Mutating a nanobody against a Helicobacter GP-PDE domain protein

The target is a GP-PDE domain-containing protein from Helicobacter, possibly just one domain of it. The site is a patch of helices and adjoining loops, and the binder is a 115-residue nanobody.

Target sequence: MLILGHPLIPSPRFIFIKNTDDIHSSTNNDIVYFEAHPKNLELAKYCFENSVNFSVVFLLHKTETDIFFLFNAFKPHYYIFKDIKQAITAQSHATNYLLDSKILFSMDLNDTELWEICAKNQIDGVISKDLILLK

Starting nanobody: QVQLVESGGGLVQAGGSLRLSCAASGFVSLIDVMAWYRQAPGKEREWVAAIKLSDGRTKYADSVKGRFTISRDNAKNTVYLQMNSLKPEDTAVYYCYVPLERPYWGQGTQVTVSA

A model of the two together, with the target as the first chain:
Amino acid sequence: MLILGHPLIPSPRFIFIKNTDDIHSSTNNDIVYFEAHPKNLELAKYCFENSVNFSVVFLLHKTETDIFFLFNAFKPHYYIFKDIKQAITAQSHATNYLLDSKILFSMDLNDTELWEICAKNQIDGVISKDLILLK
Amino acid sequence: QVQLVESGGGLVQAGGSLRLSCAASGFVSLIDVMAWYRQAPGKEREWVAAIKLSDGRTKYADSVKGRFTISRDNAKNTVYLQMNSLKPEDTAVYYCYVPLERPYWGQGTQVTVSA
Repeated sequence: MLILGHPLIPSPRFIFIKNTDDIHSSTNNDIVYFEAHPKNLELAKYCFENSVNFSVVFLLHKTETDIFFLFNAFKPHYYIFKDIKQAITAQSHATNYLLDSKILFSMDLNDTELWEICAKNQIDGVISKDLILLK
Repeated sequence: QVQLVESGGGLVQAGGSLRLSCAASGFVSLIDVMAWYRQAPGKEREWVAAIKLSDGRTKYADSVKGRFTISRDNAKNTVYLQMNSLKPEDTAVYYCYVPLERPYWGQGTQVTVSA
């Protein structure tokens, strides 16, 4: 299971962006990220066409799983979920459809119970909630 | 935008074999995964197998591993499901599926396995 944002494990830098102008500060070791929302589909397309590593973040209280399919054509590096049930469902889809994108659950890395739930459900990885500042 | 057409279903005795085909047409340039589902009468649709068109990776449901083989012909935008050692429990309508901007389904092809 992948672990991002652990102090003893190297991880890429995650950079929040709102539009393509924000990409100037990224490097090949960085991952830009933004909300998984239809308003950001053109931004995702730009990243895909320009080989910019990007991830999309599913915020709490979002109920639309159809947004997952909207981004699939642009092959985000990570799909990041803040709800464990959504992460488990997305992992099942990603596994069954052989997606290259990885499913991450955003959590407190010290939460051993959530860690065990992620491992049991074969989630691709976890990411420190402190790396992903979107609410 | 994308149309999926299954073929190759039919009636077969237990222990027999069938080969299903699914041809994709329309706006096919972004398709990279094609999958098979099946639905037995009175049951929910169940995932059976998938293939990644770009590299040929495959995955199977446990109930069909070792008996079914999914394959591709990228020149024809077509995938196949070779079904061997068929059992009455495999009786179902088999659907082709493509996950793009939305789920795309074929109309299905009936497979009936007699005891």

Residues are numbered sequentially along each chain, with no antibody numbering scheme. Both chains have a Y97, so watch whose is meant. Every structure and outcome here is computed rather than measured, with each mutation judged by how a structure prediction model rates the interface. Each mutant is built on the running best, initially the starting nanobody, and its mutation is carried forward only if it comes out ahead.

1. Binder K52, in CDR2, forms a salt bridge with target D100, lies against target L98 and hydrogen-bonds to that leucine's backbone. What does K52→A do? Result: The mutant comes out far behind in the prediction. The model cannot place the nanobody with confidence, probably because alanine has neither the reach nor the charge for those contacts.

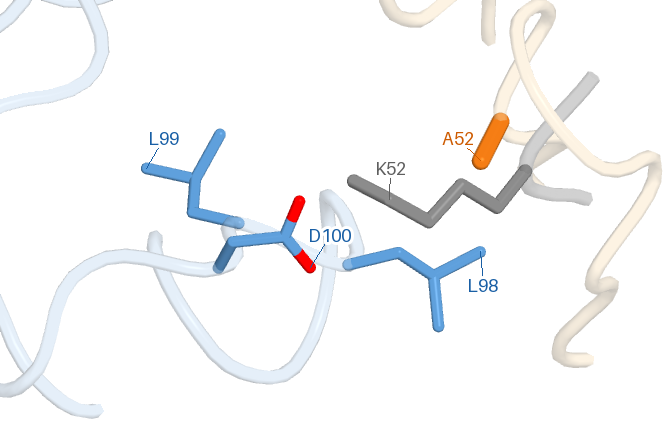
K52→A near target L98, L99 and D100, with the old side chain gray, the new one orange and target residues blue. Only one of the repeated predictions is pictured each time, with dashes for its possible hydrogen bonds; only those that persist from model to model count as bonds in the text.

2. How does K52→M fare, putting a long, neutral side chain where lysine meets target L98 and D100? Result: It comes out behind, again with no reliable placement. Methionine's length may soften the loss relative to alanine, but the charged tip seems to matter too.

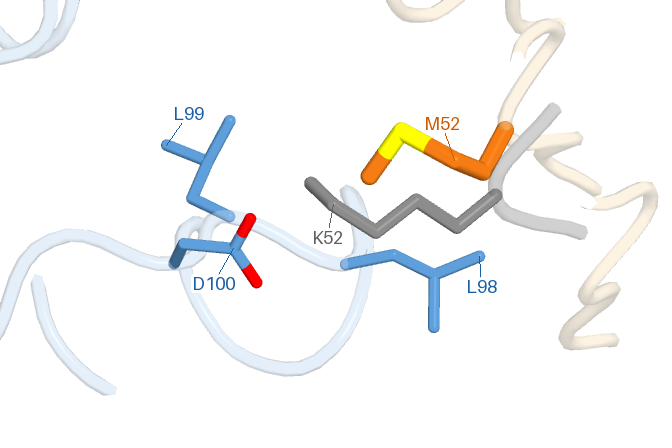
K52→M beside target L98, L99 and D100.

3. Binder E101, in CDR3, only grazes target F69 and L70. What follows from E101→F? Result: This mutant comes out ahead in the prediction and becomes the running best. F101 rests on target A73 and F74, while binder L100 gains contact with target A73 and binder P103 with target F69. An aromatic ring likely suits this nonpolar surface better than a carboxylate.

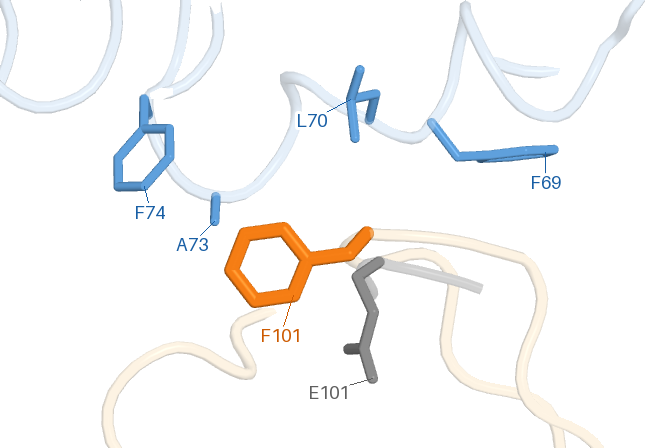
E101→F with target F69, L70, A73 and F74.

4. Next door in CDR3, binder L100 now leans on target A73. What happens with L100→G? Result: The prediction puts it far behind. Glycine just brushes target F69, binder F101 slips from target A73 and F74 to L70, and binder D32 loses a salt bridge with target K75. Glycine's flexibility may let the loop lose its shape.

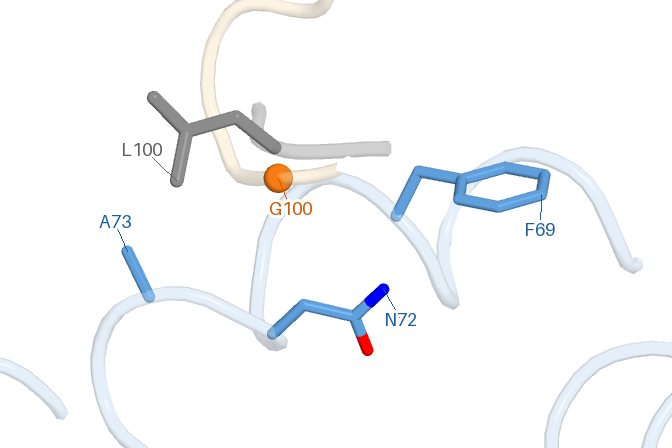
L100→G near target F69, N72 and A73.

5. Binder P99, also in CDR3, sits against target F69 and Y97. Where does P99→E land? Result: It comes out ahead, and E99 joins F101 in the running best. Glutamate keeps that packing, adds target H93, hydrogen-bonds to target N72 and H93, and bonds through its backbone to target Y97. Binder V33 gains a backbone hydrogen bond to that tyrosine, binder A35 settles against it, and binder A50 meets target L98. Binder Y37 lets go of the tyrosine, and binder K52 stops packing against target L98. The new hydrogen bonds plausibly outweigh these losses, helped by a backbone NH that proline lacks.

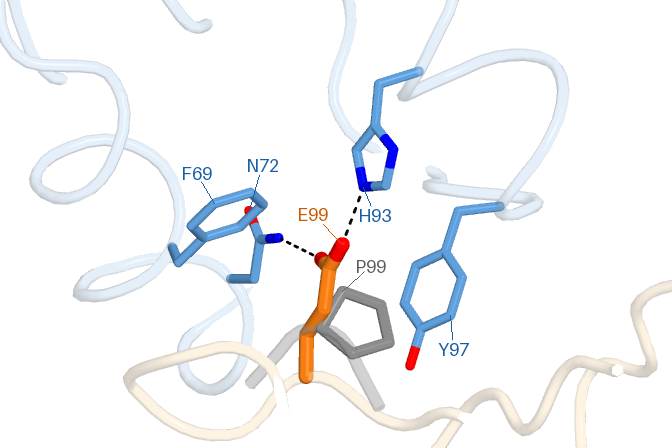
P99→E among target F69, N72, H93 and Y97.

6. Binder V98, in CDR3, makes only glancing contact with target Y97. What should we expect of V98→G? Result: The mutant falls far behind, and no dependable complex emerges. The contacts do not explain this, though valine may brace the base of the loop.

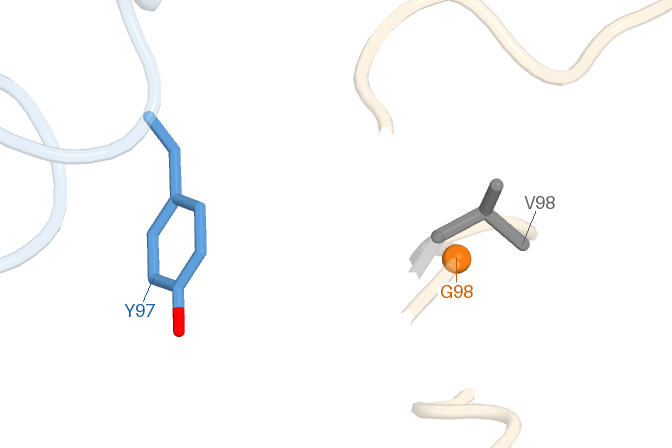
V98→G next to target Y97.

7. Further along CDR3, binder P103 rests on target F69. How does P103→Q compare? Result: It comes out about level in the prediction, so proline stays. Glutamine lies against the same ring, suggesting that this contact does not require proline.

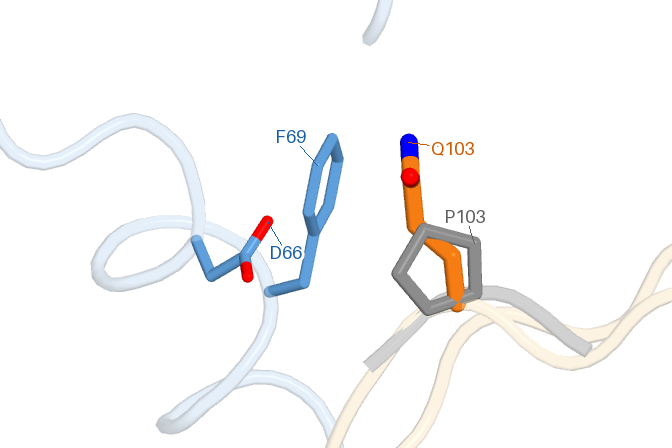
P103→Q with target D66 and F69.

8. Binder V33, in CDR1, touches target Y97 and hydrogen-bonds to it through its own backbone. What does V33→I bring? Result: It comes out behind. Isoleucine keeps those contacts and reaches target L99, and binder D32 is no longer close to the like-charged target D100. However, binder K52 loses its bond to the backbone of target L98, so the added bulk may nudge the interface out of alignment.

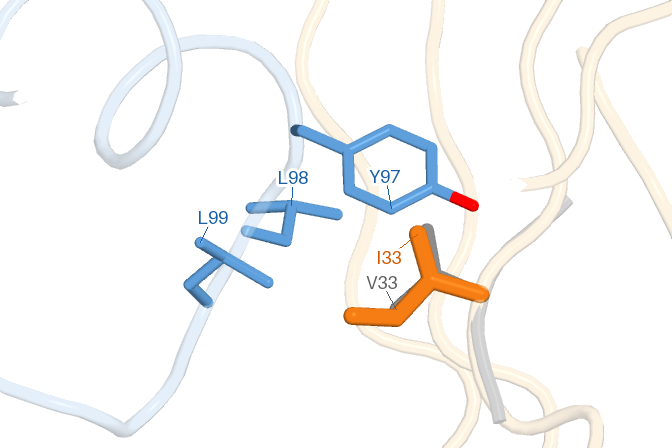
V33→I beside target Y97, L98 and L99.

9. Binder A35, in CDR1, also lies against target Y97. What about A35→W? Result: This one finishes far behind in the prediction. The model finds no convincing arrangement, most likely because an indole cannot fit where a methyl group sits.

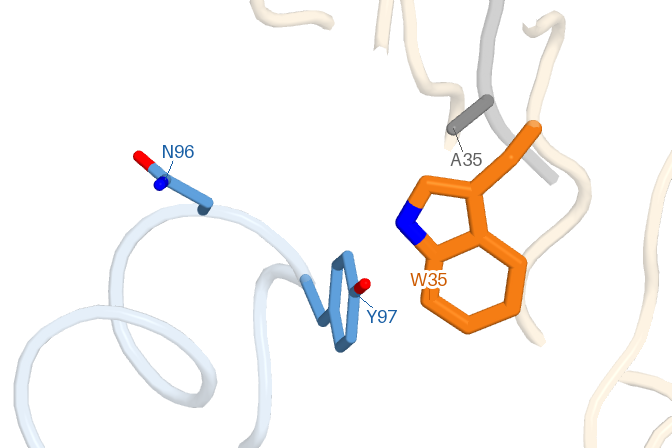
A35→W near target N96 and Y97.

10. Binder D32, in CDR1, packs and forms a salt bridge with target K75, but also sits near the negative target D100. Which way does D32→L go? Result: The mutant comes out far behind. Leucine still touches target K75, but the salt bridge goes, as does the bond from binder K52 to the backbone of target L98. The attraction appears to be worth more than the repulsion costs.

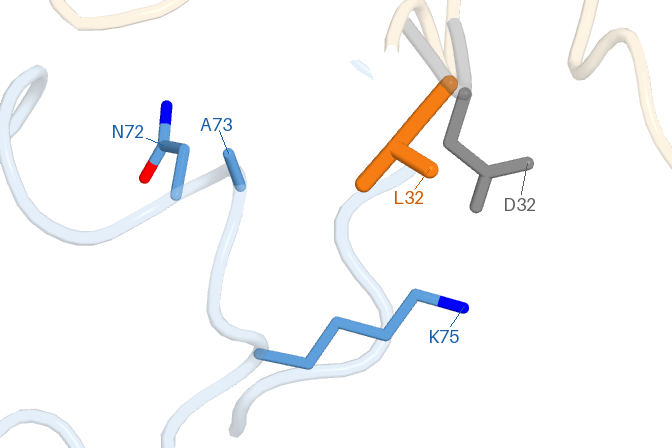
D32→L with target N72, A73 and K75.

11. Binder E99 lies against target F69, H93 and Y97, and its side chain hydrogen-bonds to target N72 and H93. What does E99→V do? Result: The prediction places it behind. Valine contacts target F69, N72 and Y97 and keeps the backbone bond to that tyrosine, while binder Y97 gains a hydrogen bond to target H93. Apparently this does not replace the carboxylate's bonds.

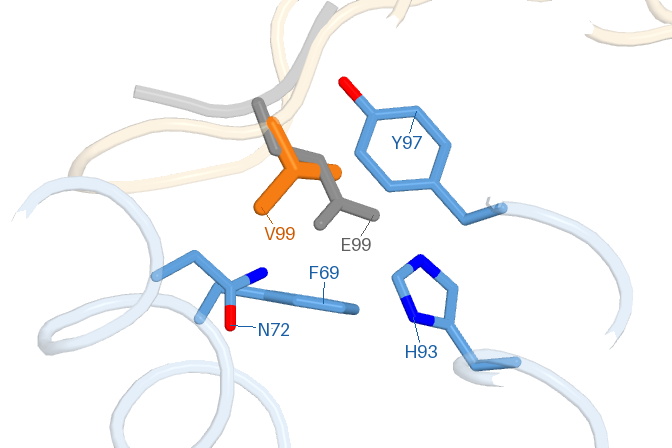
E99→V among target F69, N72, H93 and Y97.

12. And how does E99→Y fare, replacing that same partner of target N72, H93 and Y97? Result: It comes out far behind. Tyrosine bonds to the backbone of target D66 and F69 and lies against target D66, I67, F69 and H93. Glutamate's hydrogen bonds disappear, and binder P103 leaves target F69. The ring is probably too large for glutamate's niche and settles elsewhere.

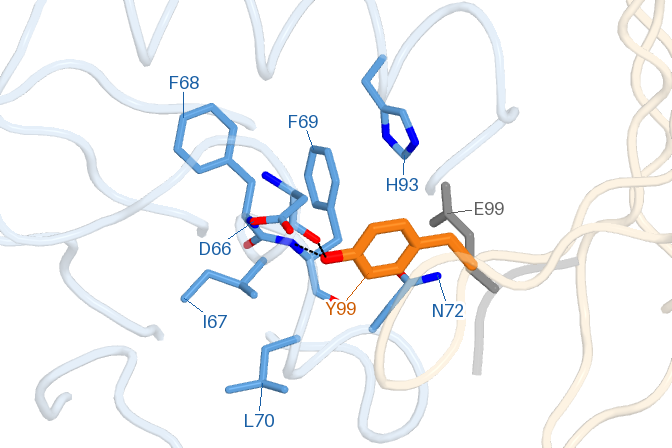
E99→Y with target D66, I67, F69, N72 and H93.

13. In the running best, binder L100 now only skims target A73. What comes of L100→F? Result: The two designs finish roughly even, and leucine stays. Phenylalanine finds no lasting target contact. Taken with the glycine mutant, this suggests that the position matters more for loop shape than for touching the target.

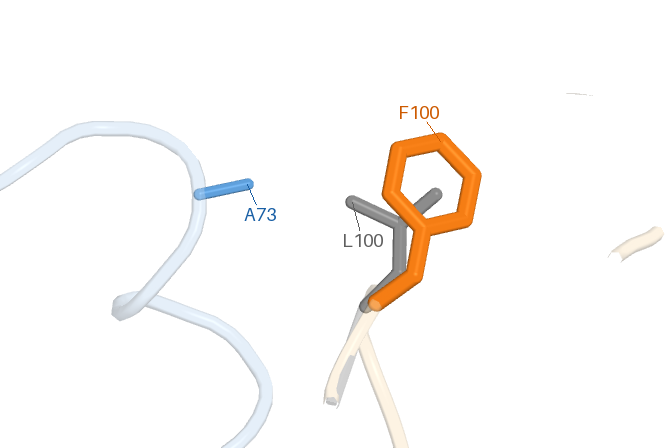
L100→F next to target A73.

14. Binder K59, in CDR2, lies along target T95, N96 and L98. What is the effect of K59→H? Result: The prediction is essentially a tie, so lysine remains. Histidine touches target T95 and L98 and bonds to the threonine's backbone, perhaps offsetting the lost contact with target N96.

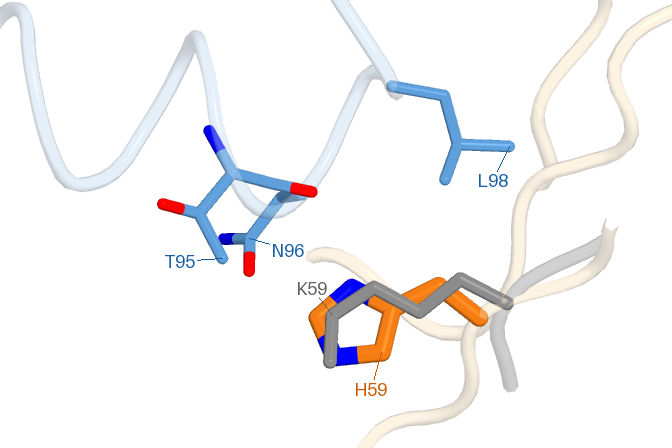
K59→H beside target T95, N96 and L98.

15. Binder Y97, in CDR3, packs against the target's own Y97. How does the binder mutation Y97→H turn out? Result: It lands far behind. Histidine and binder Y37 each touch and hydrogen-bond to target Y97, but binder V33 and E99 lose their backbone bonds to it, and binder A50 leaves target L98. The smaller ring may let the target tyrosine shift into a poorer position.

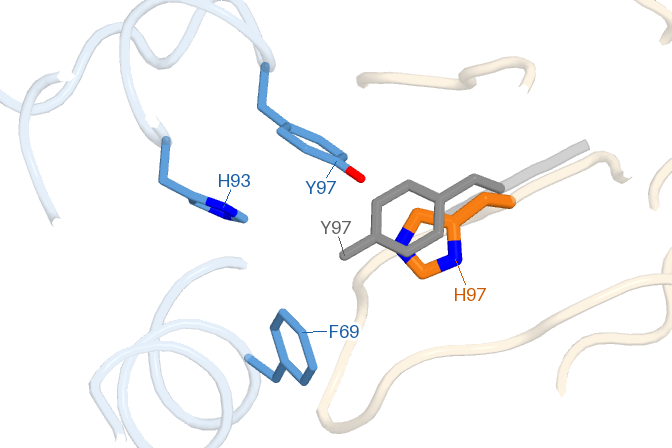
Binder Y97→H with target F69, H93 and Y97.

16. What if that same binder tyrosine, lying against target Y97, undergoes Y97→S? Result: This also comes out far behind. Serine hydrogen-bonds to target Y97 without packing, and binder Y37 again engages that ring. Binder V33 loses its backbone bond, binder K59 its contact with target N96, and binder E99 its packing on target H93. A new hydrogen bond seems a poor substitute for the ring's shape.

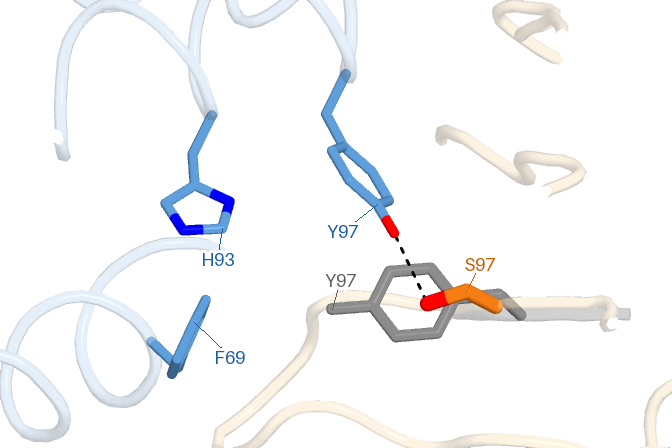
Binder Y97→S near target F69, H93 and Y97.

17. Back in CDR1, binder V33 still offers target Y97 packing and a backbone hydrogen bond. Where does V33→T land? Result: It comes out ahead in the prediction and becomes the running best. Threonine keeps those contacts and adds a hydrogen bond to the backbone of target Y97, while binder K52 regains its packing on target L98. The likely advantage is a hydroxyl delivered without extra bulk.

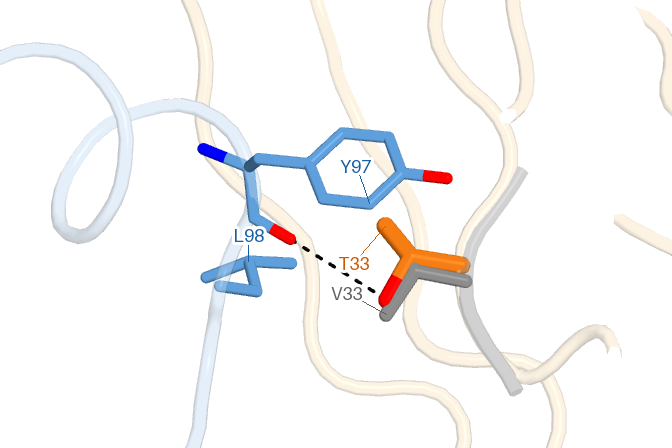
V33→T beside target Y97 and L98.

18. Binder Y97 now rests on both target H93 and target Y97. What does the binder mutation Y97→W do? Result: The mutant comes out far behind. Tryptophan touches the same residues, but binder A50 loses target L98 and binder E99 no longer packs on target H93. Since smaller residues also fall behind, tyrosine's particular size and shape probably matter.

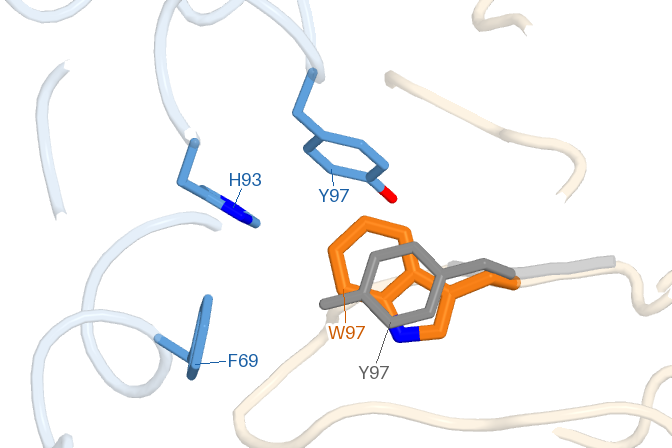
Binder Y97→W with target F69, H93 and Y97.

The best design overall carries V33→T, P99→E and E101→F. It comes out far ahead of the starting nanobody, with a confidently predicted interface.

Final nanobody: QVQLVESGGGLVQAGGSLRLSCAASGFVSLIDTMAWYRQAPGKEREWVAAIKLSDGRTKYADSVKGRFTISRDNAKNTVYLQMNSLKPEDTAVYYCYVELFRPYWGQGTQVTVSA

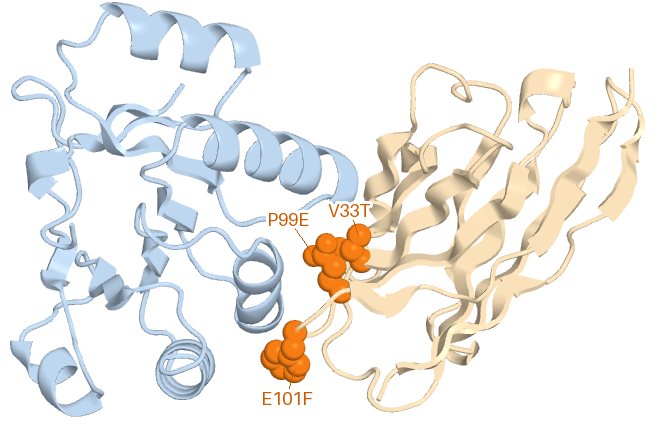
The whole final complex, with the target pale blue, the binder pale orange and the side chains that differ from the start as orange spheres.

So what does this target want from a binder? The predictions favor a close fit around target Y97. Among the binder residues tried, that means a compact, hydrogen-bonding threonine at 33, a small alanine at 35, tyrosine at 97, and glutamate at 99 to reach target N72 and H93. They also favor an aromatic ring at binder 101 over target A73 and F74, and complementary charges, with binder D32 facing target K75 and binder K52 facing target D100. Binder W47, A50 and R57 contact target N96, L98 and D100 respectively, though no mutant tests them.

The predictions tolerate histidine at binder 59, phenylalanine at 100 and glutamine at 103. They disfavor removing the charge at binder 32 or 52, adding bulk at 33 or 35, replacing the tyrosine at 97, putting valine or tyrosine at 99, and placing glycine at 98 or 100, even where the original side chain has little contact with the target.